# Shaping a minibinder against a SnoaL-like protein

An arginine on one helix of a SnoaL-like domain-containing protein from Saccharibacillus reached for the backbone of a 93-residue minibinder, hydrogen-bonding along its tail. The structures and outcomes described here were all computed, and none was measured in an assay.

Target sequence: MEKHDHIPAAERKKNMTESRFETAEELAQRQLDCYNAHDLEGFLDVYAEDAKLYVLPGGTLIAEGREQMRERYRTRFELDKVQAKLVNRMVLGSRVIDHEHVTRAGSDAVTQAAAIYDTHSGRITAAWFVSE

Starting binder: SELEELEKLAKETYHIVANPNEMKKQSEEELREILEIYQKLLAIYEKMYEEEKDSMSEKERKAMEKLIFQLREIVKRLERRINGEDTEYDNLQ

Folding the sequences together gives this model.
């Protein structure tokens, strides 16, 4: 059981009797914070072990499970040095839609993107991405 | 030196290799020029690692292994783009 000022994301599940799951908004924010910190294992912890990532339009599956996601995001964090600025967030119960401005290493260019997150039982279980 | 010049050229082109949309704008000739820069850098760092790894601390070895991994991934990206392989999804989150 754990109470705290600040507990690293990876340690939250070690502690104590937990009374509730994180909400969709809390999960979307935690994964965004990890994304911008390039904290790969903290980022993956927000997702279900069998989470599925898709692209829109079309719905093509681009990653399934934490191992494929680890491979995908390692290069995004280490090489691209991605940053995502949250522009607007819609919370629809257990679903979040984030509008983001994304930048990458060596460029001031901004790519506009959106991500849709479905959540269940305190994890992101699926995401859909679109960019301009 | 050759290494210093290659590092300068890699720095100047990094925004291209880190950004799928910028890579798509390059001609095949331009991509091959960039590829050569990164292939030469990779070869230099691989040689340094093989010759010096036994005298490196654990921290130094891990840092060098990470750099080599990053250079290898950049080379792969450039090769895939040059070969016309699908990289469209690399621009997504």
């Amino acid at each position: 059981m754990e109470k705290h000022d600040h507990i690293p994301a990876a340690e939250r599940k070690k502690n104590m009797t937990e009374s509730r799951f994180e909400t969709a908004e809390e999960l979307a924010q935690r994964q965004l914070d990890c994304y911008n910190a390039h904290d790969l294992e903290g980022f993956l912890d927000v997702y279900a072990e069998d989470a599925k990532l898709y692209v829109l339009p079309g719905g093509t599956l681009i990653a399934e499970g934490r191992e494929q996601m680890r491979e995908r995001y390692r290069t995004r964090f280490e090489l691209d040095k991605v940053q995502a600025k949250l522009v607007n967030r819609m919370v629809l119960g257990s679903r979040v839609i984030d509008h983001e401005h994304v930048t990458r290493a060596g460029s001031d260019a901004v790519t506009q993107a959106a991500a849709i997150y479905d959540t269940h039982s305190g994890r992101i279980t699926a995401a859909w991405f679109v960019s301009e | 030196s050759e290494l210093e010049e290659l590092e300068k050229l890699a720095k100047e082109t990094y925004h291209i290799v880190a950004n799928p949309n910028e890579m798509k704008k390059q001609s095949e000739e331009e991509l091959r020029e960039i590829l050569e820069i990164y292939q030469k850098l990779l070869a230099i760092y691989e040689k340094m690692y093989e010759e010096e790894k036994d005298s490196m601390s654990e921290k130094e070895r891990k840092a060098m292994e990470k750099l080599i991994f990053q250079l290898r991934e950049i080379v792969k990206r450039l090769e895939r783009r040059i070969n016309g392989e699908d990289t469209e999804y690399d621009n997504l989150q």

That arginine was the target's Arg76. Beside the tail, the binder's fourth helix lay along target residues 74 to 80, while its first helix approached the target loop around Ala105. Each candidate was built from, and compared with, the current lead, initially the starting binder.

## The fourth helix and its surroundings

The first candidate changed binder Arg77 to Tyr, where the arginine had formed a salt bridge with target Asp80. Predicted affinity was far lower. No reliable binding arrangement emerged, plausibly because a neutral ring cannot replace the charge pairing.

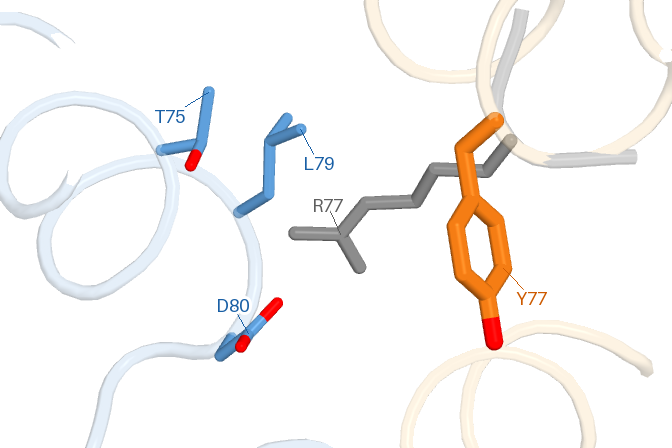
Arg77 to Tyr, overlaid on the earlier pose, with the old side chain gray, the new one orange and target Thr75, Leu79 and Asp80 blue. The close-ups each come from a single predicted structure, whose polar contacts are dashed; the text counts only contacts that most of the models share.

Next came Tyr14 to His, Phe69 to Trp and Asn91 to Tyr together. Tyr14 had touched target Leu79 and Ala105, Phe69 had rested on Arg74, and Asn91 had hydrogen-bonded to Arg104 and Ser131. Predicted affinity was about the same, and the edits were dropped. Trp69 spread onto target Thr75, Glu78 and Leu79, but His14 and Tyr91 kept only hydrogen bonds involving backbone, so gains and losses may have cancelled.

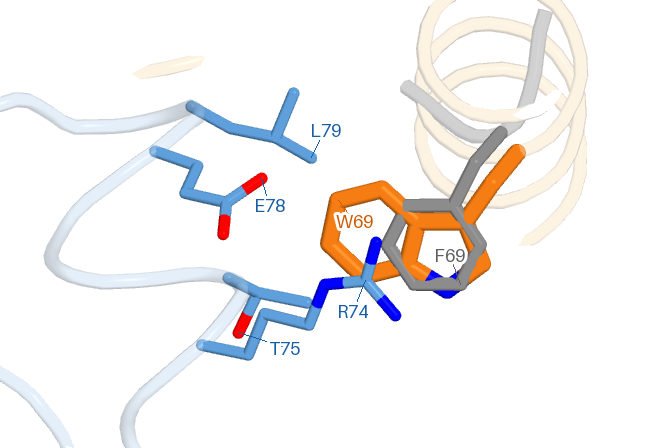
Phe69 to Trp beside target Arg74, Thr75, Glu78 and Leu79.

Binder Lys66, which grazed target Glu78, became Glu. Predicted affinity came out lower. Glu66 formed a salt bridge with target Arg74 but sat near the like charge of Glu78, and repulsion may have outweighed the gain.

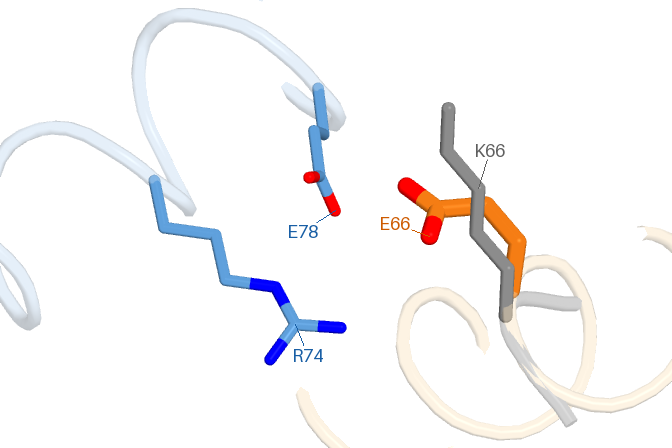
Lys66 to Glu with target Arg74 and Glu78.

In the tail, Leu92 to Trp enlarged a side chain lying against target Val55, Phe129 and Val130. Predicted affinity was essentially unchanged, and leucine stayed. The ring also reached target Ser131, while binder Tyr89 lost its backbone bond to Arg76. Extra bulk seemed tolerated but unrewarded.

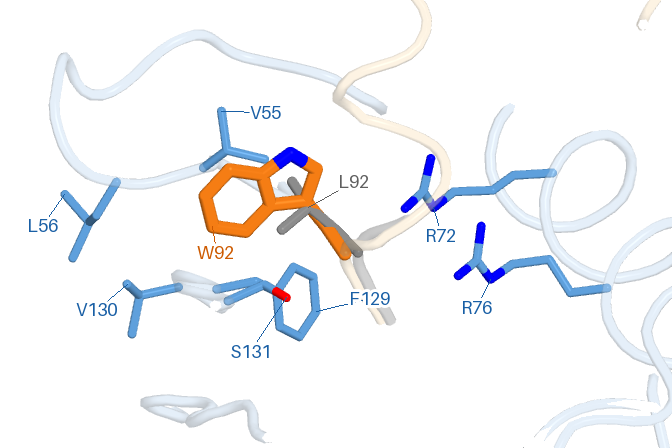
Leu92 to Trp near target Val55, Phe129, Val130 and Ser131.

Ile74 to Leu reshaped a helix residue that only brushed target Leu79. The candidate had lower predicted affinity. Leucine actually settled more fully against Leu79, so the contacts did not explain the loss.

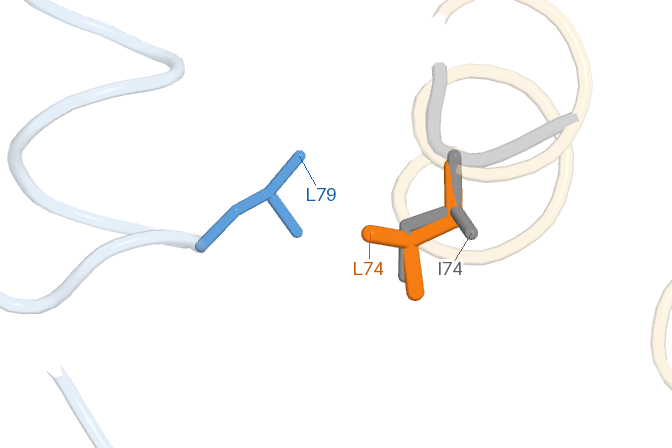
Ile74 to Leu beside target Leu79.

Binder Glu73, resting against target Thr75, was changed to Pro. Predicted affinity was much lower, and the complex could not be modelled with confidence. Proline lacks the backbone hydrogen a helix needs and may have distorted this one.

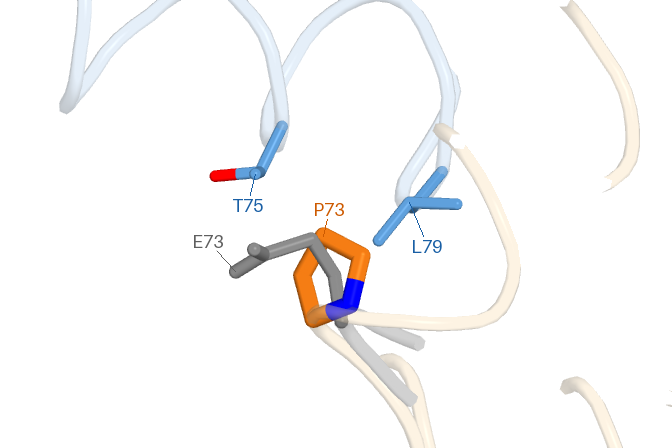
Glu73 to Pro, overlaid on the earlier pose, with target Thr75 and Leu79.

Arg77 to Gly removed the side chain paired with target Asp80. The result was far lower predicted affinity, with no dependable placement. Glycine can loosen a helix, but the similar result with tyrosine pointed to the missing salt bridge.

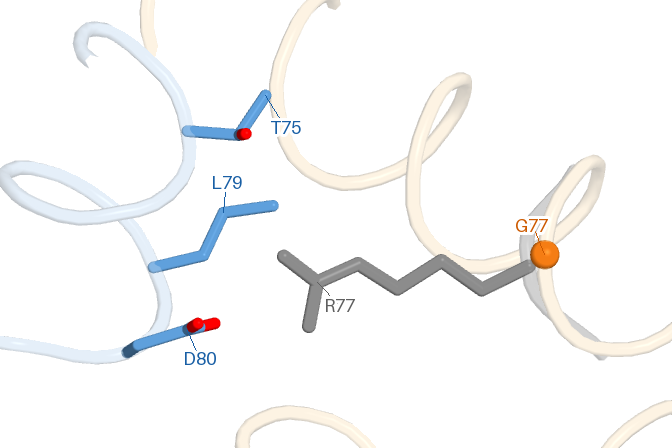
Arg77 to Gly, overlaid on the earlier pose, with target Thr75, Leu79 and Asp80.

## The tail and the helix beside it

One candidate combined Gln26 to Tyr, Asp90 to Tyr and Leu92 to Ile. Gln26 had no lasting target contact, Asp90 bonded through its backbone to target Arg76, and Leu92 lay on Val55, Phe129 and Val130. Predicted affinity was far higher, and this became the current lead.

Tyr26 stayed clear of the target. Tyr90 added contact with target Asp80 and Arg104, and Ile92 traded Val55 for Ser131. The fourth helix engaged more closely: Phe69 reached target Glu78, Gln70 hydrogen-bonded to that residue's backbone, and Glu73 bonded to Thr75. The first helix lost some contacts. Better overall seating may explain the gain, but no single edit could be credited.

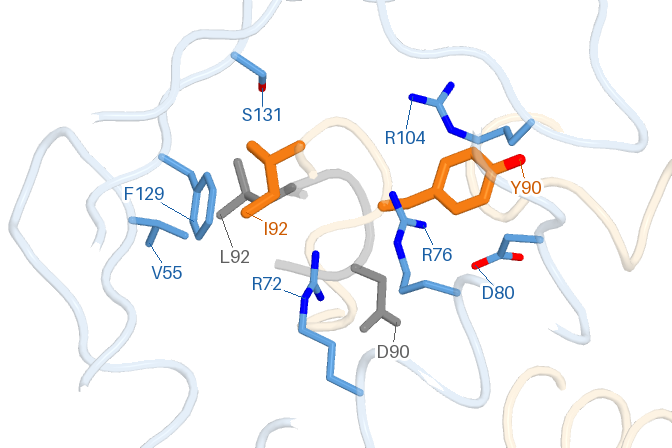
Leu92 to Ile and Asp90 to Tyr among target Arg76, Asp80, Arg104, Phe129 and Ser131.

Phe69 to Ser took away a ring that now covered target Arg74, Thr75 and Glu78. Predicted affinity dropped to a much lower level. Serine scarcely reached Arg74 and Thr75, and the new hydrogen bonds from binder Gln70 and Glu73 vanished, suggesting that the ring helped seat the helix.

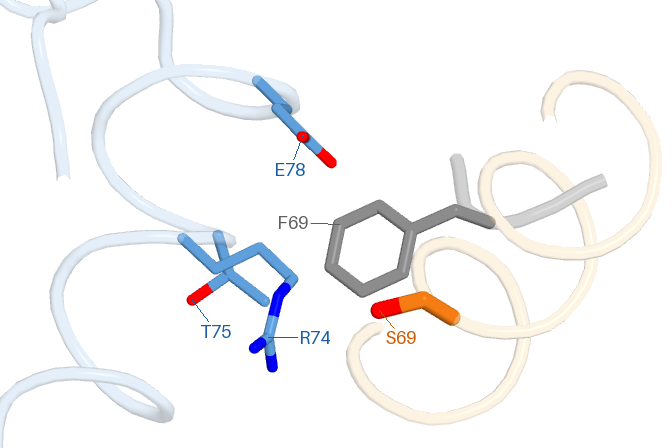
Phe69 to Ser with target Arg74, Thr75 and Glu78.

Binder Asn91, by now touching target Thr111 and bonding to it through the backbone, became Leu. Predicted affinity was higher, and the edit was carried forward. Leucine made only glancing contact with target Val102, Arg104, Thr111 and Ser131, and binder Glu88 lost a backbone bond to Arg72. The contacts offered no clear reason for the improvement.

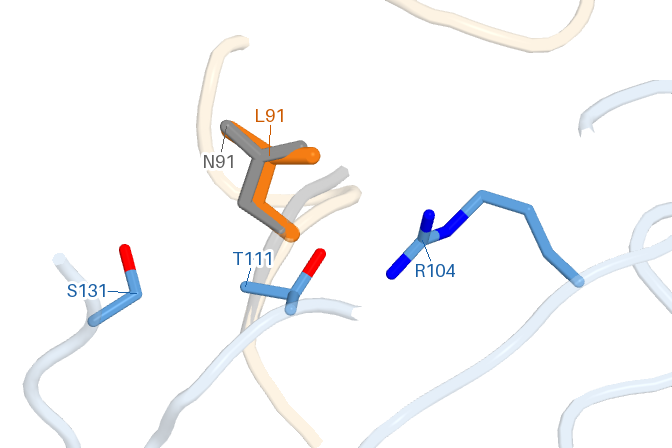
Asn91 to Leu near target Arg104, Thr111 and Ser131.

## The first and fourth helices

Ala18 to Pro, Glu73 to Asn and Arg77 to Lys arrived together, at residues that had met target Gly106, Thr75 and Asp80, respectively. Predicted affinity was far lower, and the binder's position became uncertain. A helix-breaking proline, a lost negative charge or lysine's shorter reach could each have contributed.

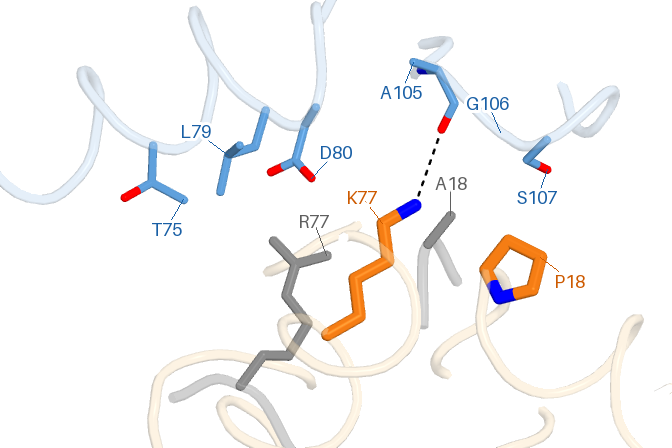
Ala18 to Pro and Arg77 to Lys, with target Leu79, Asp80, Ala105 and Gly106.

Tyr14 to Phe removed the hydroxyl from a ring lying on target Ala105 and Gly106. With higher predicted affinity, this candidate took over as the current lead. Phe14 kept both contacts and added target Leu79, probably because a wholly nonpolar ring suited that greasy patch.

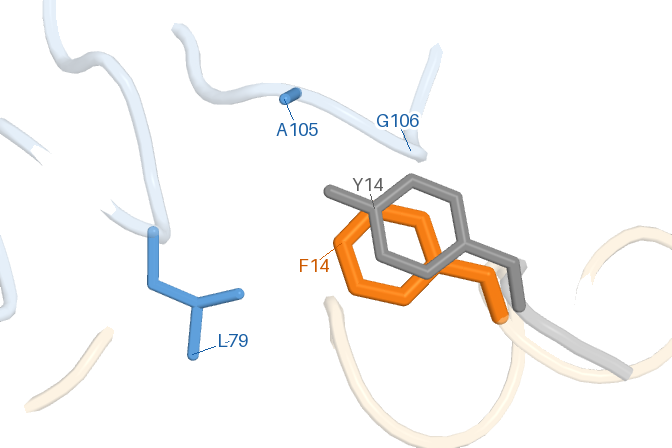
Tyr14 to Phe with target Leu79, Ala105 and Gly106.

Another candidate carried Asn19 to Gly, Glu73 to Arg and Ile74 to Val. Asn19 had skimmed target Ser107 and Ala109, Glu73 had bonded to Thr75, and Ile74 had leaned on Leu79. Predicted affinity was much lower, with no trustworthy model of the complex. Charge reversal at position 73 was one suspect, though the edits could not be separated.

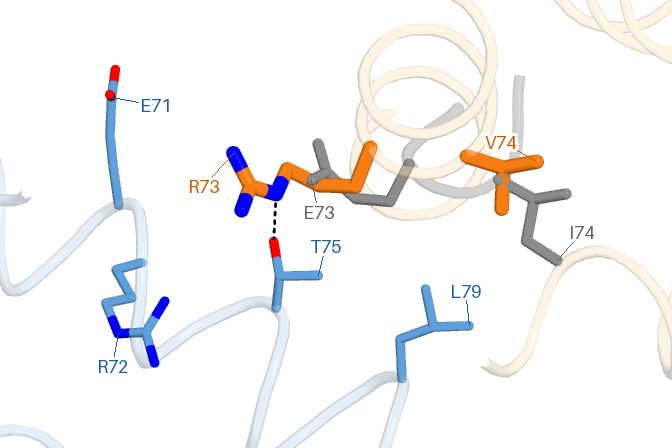
Glu73 to Arg and Ile74 to Val near target Glu71, Arg72, Thr75 and Leu79.

Glu73 to Lys then altered the partner of target Thr75 on its own. Predicted affinity was again far lower, and no convincing arrangement appeared. Lysine, like proline, cannot stand in for a carboxylate that accepts a hydrogen bond, and its charge may fit poorly near the target's arginines.

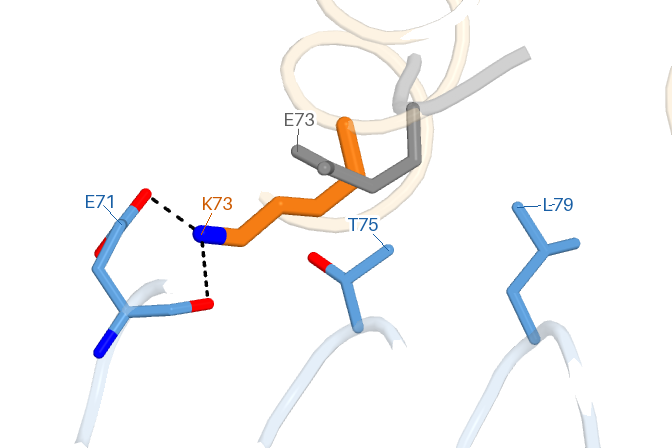
Glu73 to Lys near target Glu71, Thr75 and Leu79.

## The tail and the helix's aromatic contact

Phe69 to Val, Gln70 to Lys and Tyr89 to Leu were made at once. Phe69 had covered target Arg74, Thr75 and Glu78, Gln70 had engaged Glu78 and Leu79, and Tyr89 had lain on Val55 and Ile62. The combination gave far lower predicted affinity and could not be placed reliably. Losing aromatic surface on both helix and tail may have been too costly, although no edit was isolated.

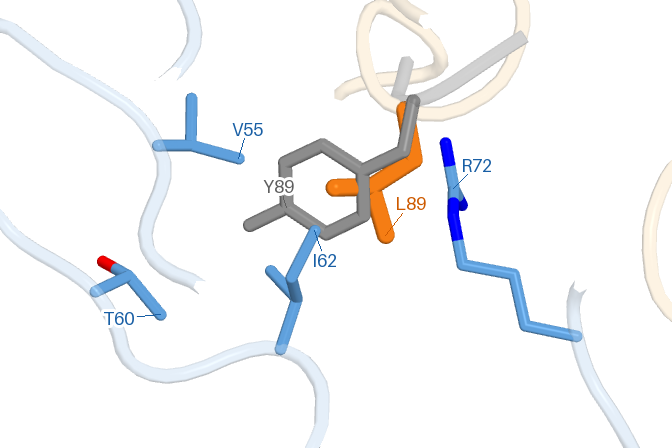
Tyr89 to Leu with target Val55, Thr60, Ile62 and Arg72.

Binder Tyr90, whose only steady contact was now a backbone bond to target Arg76, became Glu. Predicted affinity barely moved, and tyrosine was retained. The bond survived, as expected for one that needs no particular side chain.

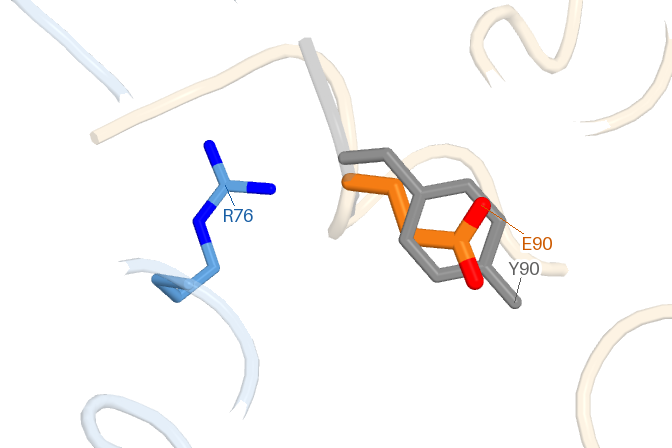
Tyr90 to Glu beside target Arg76.

Phe69 to Tyr added a hydroxyl to the ring on target Arg74, Thr75 and Glu78. Predicted affinity was much lower. Tyr69 hydrogen-bonded to Thr75, but binder Phe14 and Gln70 lost contact with target Leu79, and Glu73 no longer nestled against Thr75. Since the larger tryptophan had been tolerated in an earlier combination, the hydroxyl, rather than size, may have pulled the interface out of register.

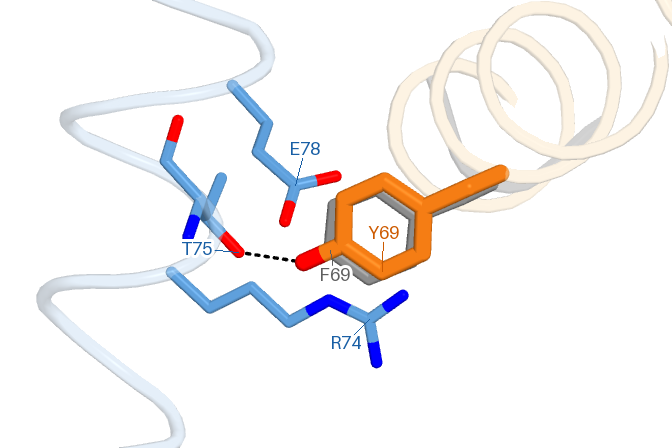
Phe69 to Tyr with target Arg74, Thr75 and Glu78.

Gln93 to Arg changed the binder's terminal residue, which hydrogen-bonded to target Gln31, Glu100 and Tyr117 and lay against Tyr35 and Phe129. Predicted affinity was lower. Arginine made a salt bridge with Glu100, but the tail's backbone bonds rearranged and binder Tyr89 left target Val55. The longer side chain may have shifted the tail.

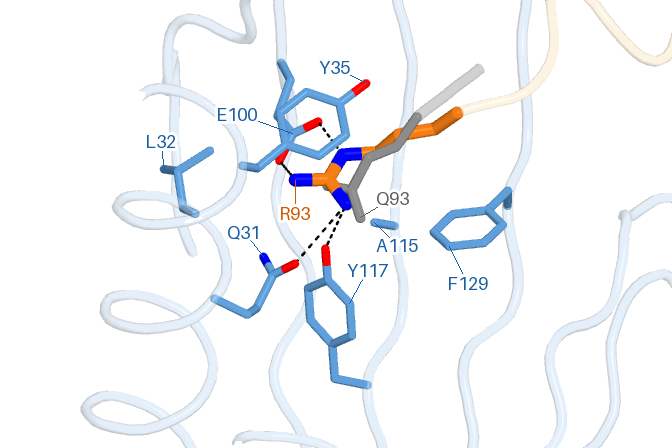
Gln93 to Arg among target Gln31, Tyr35, Glu100, Tyr117 and Phe129.

## What the predictions favor

The best design carried Tyr14 to Phe, Gln26 to Tyr, Asp90 to Tyr, Asn91 to Leu and Leu92 to Ile. Its interface was confidently modelled, and its predicted affinity was far higher than the starting binder's.

Final binder: SELEELEKLAKETFHIVANPNEMKKYSEEELREILEIYQKLLAIYEKMYEEEKDSMSEKERKAMEKLIFQLREIVKRLERRINGEDTEYYLIQ

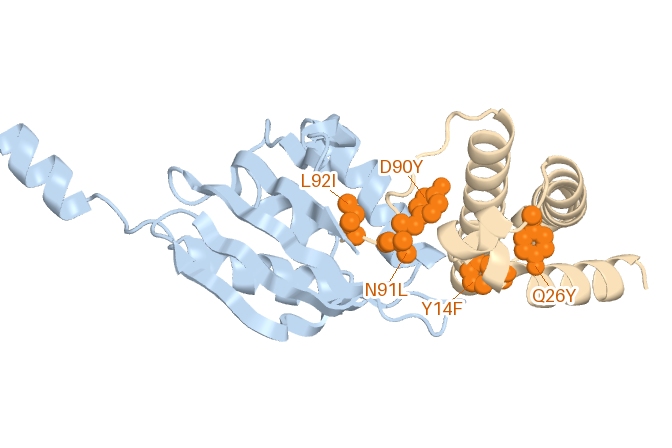
The final complex, with the target pale blue, the binder pale orange and side chains that differ from the start as orange spheres.

On the fourth helix, the predictions favored a nonpolar ring at binder position 69, glutamate at 73 facing target Thr75, and arginine at 77 paired with Asp80. Binder Phe14, Gln70 and Ile74 gathered around target Leu79, with phenylalanine preferred over tyrosine at 14 and isoleucine over leucine at 74.

In the tail, the favored arrangement presented backbone to target Arg72 and Arg76, laid Tyr89 on Val55 and Ile62, set a hydrophobic residue at 92 against Phe129, and placed neutral Gln93 among Gln31, Glu100 and Tyr117. Leucine was preferred over asparagine at 91, while position 90 accepted either tyrosine or glutamate.

The predictions argued against a small or hydroxyl-bearing side chain at binder position 69, proline or positive charge at 73, and losing the arginine at 77. They also disfavored glutamate at 66 and arginine at 93, where a new salt bridge came with an unfavorable neighboring charge or a rearranged tail.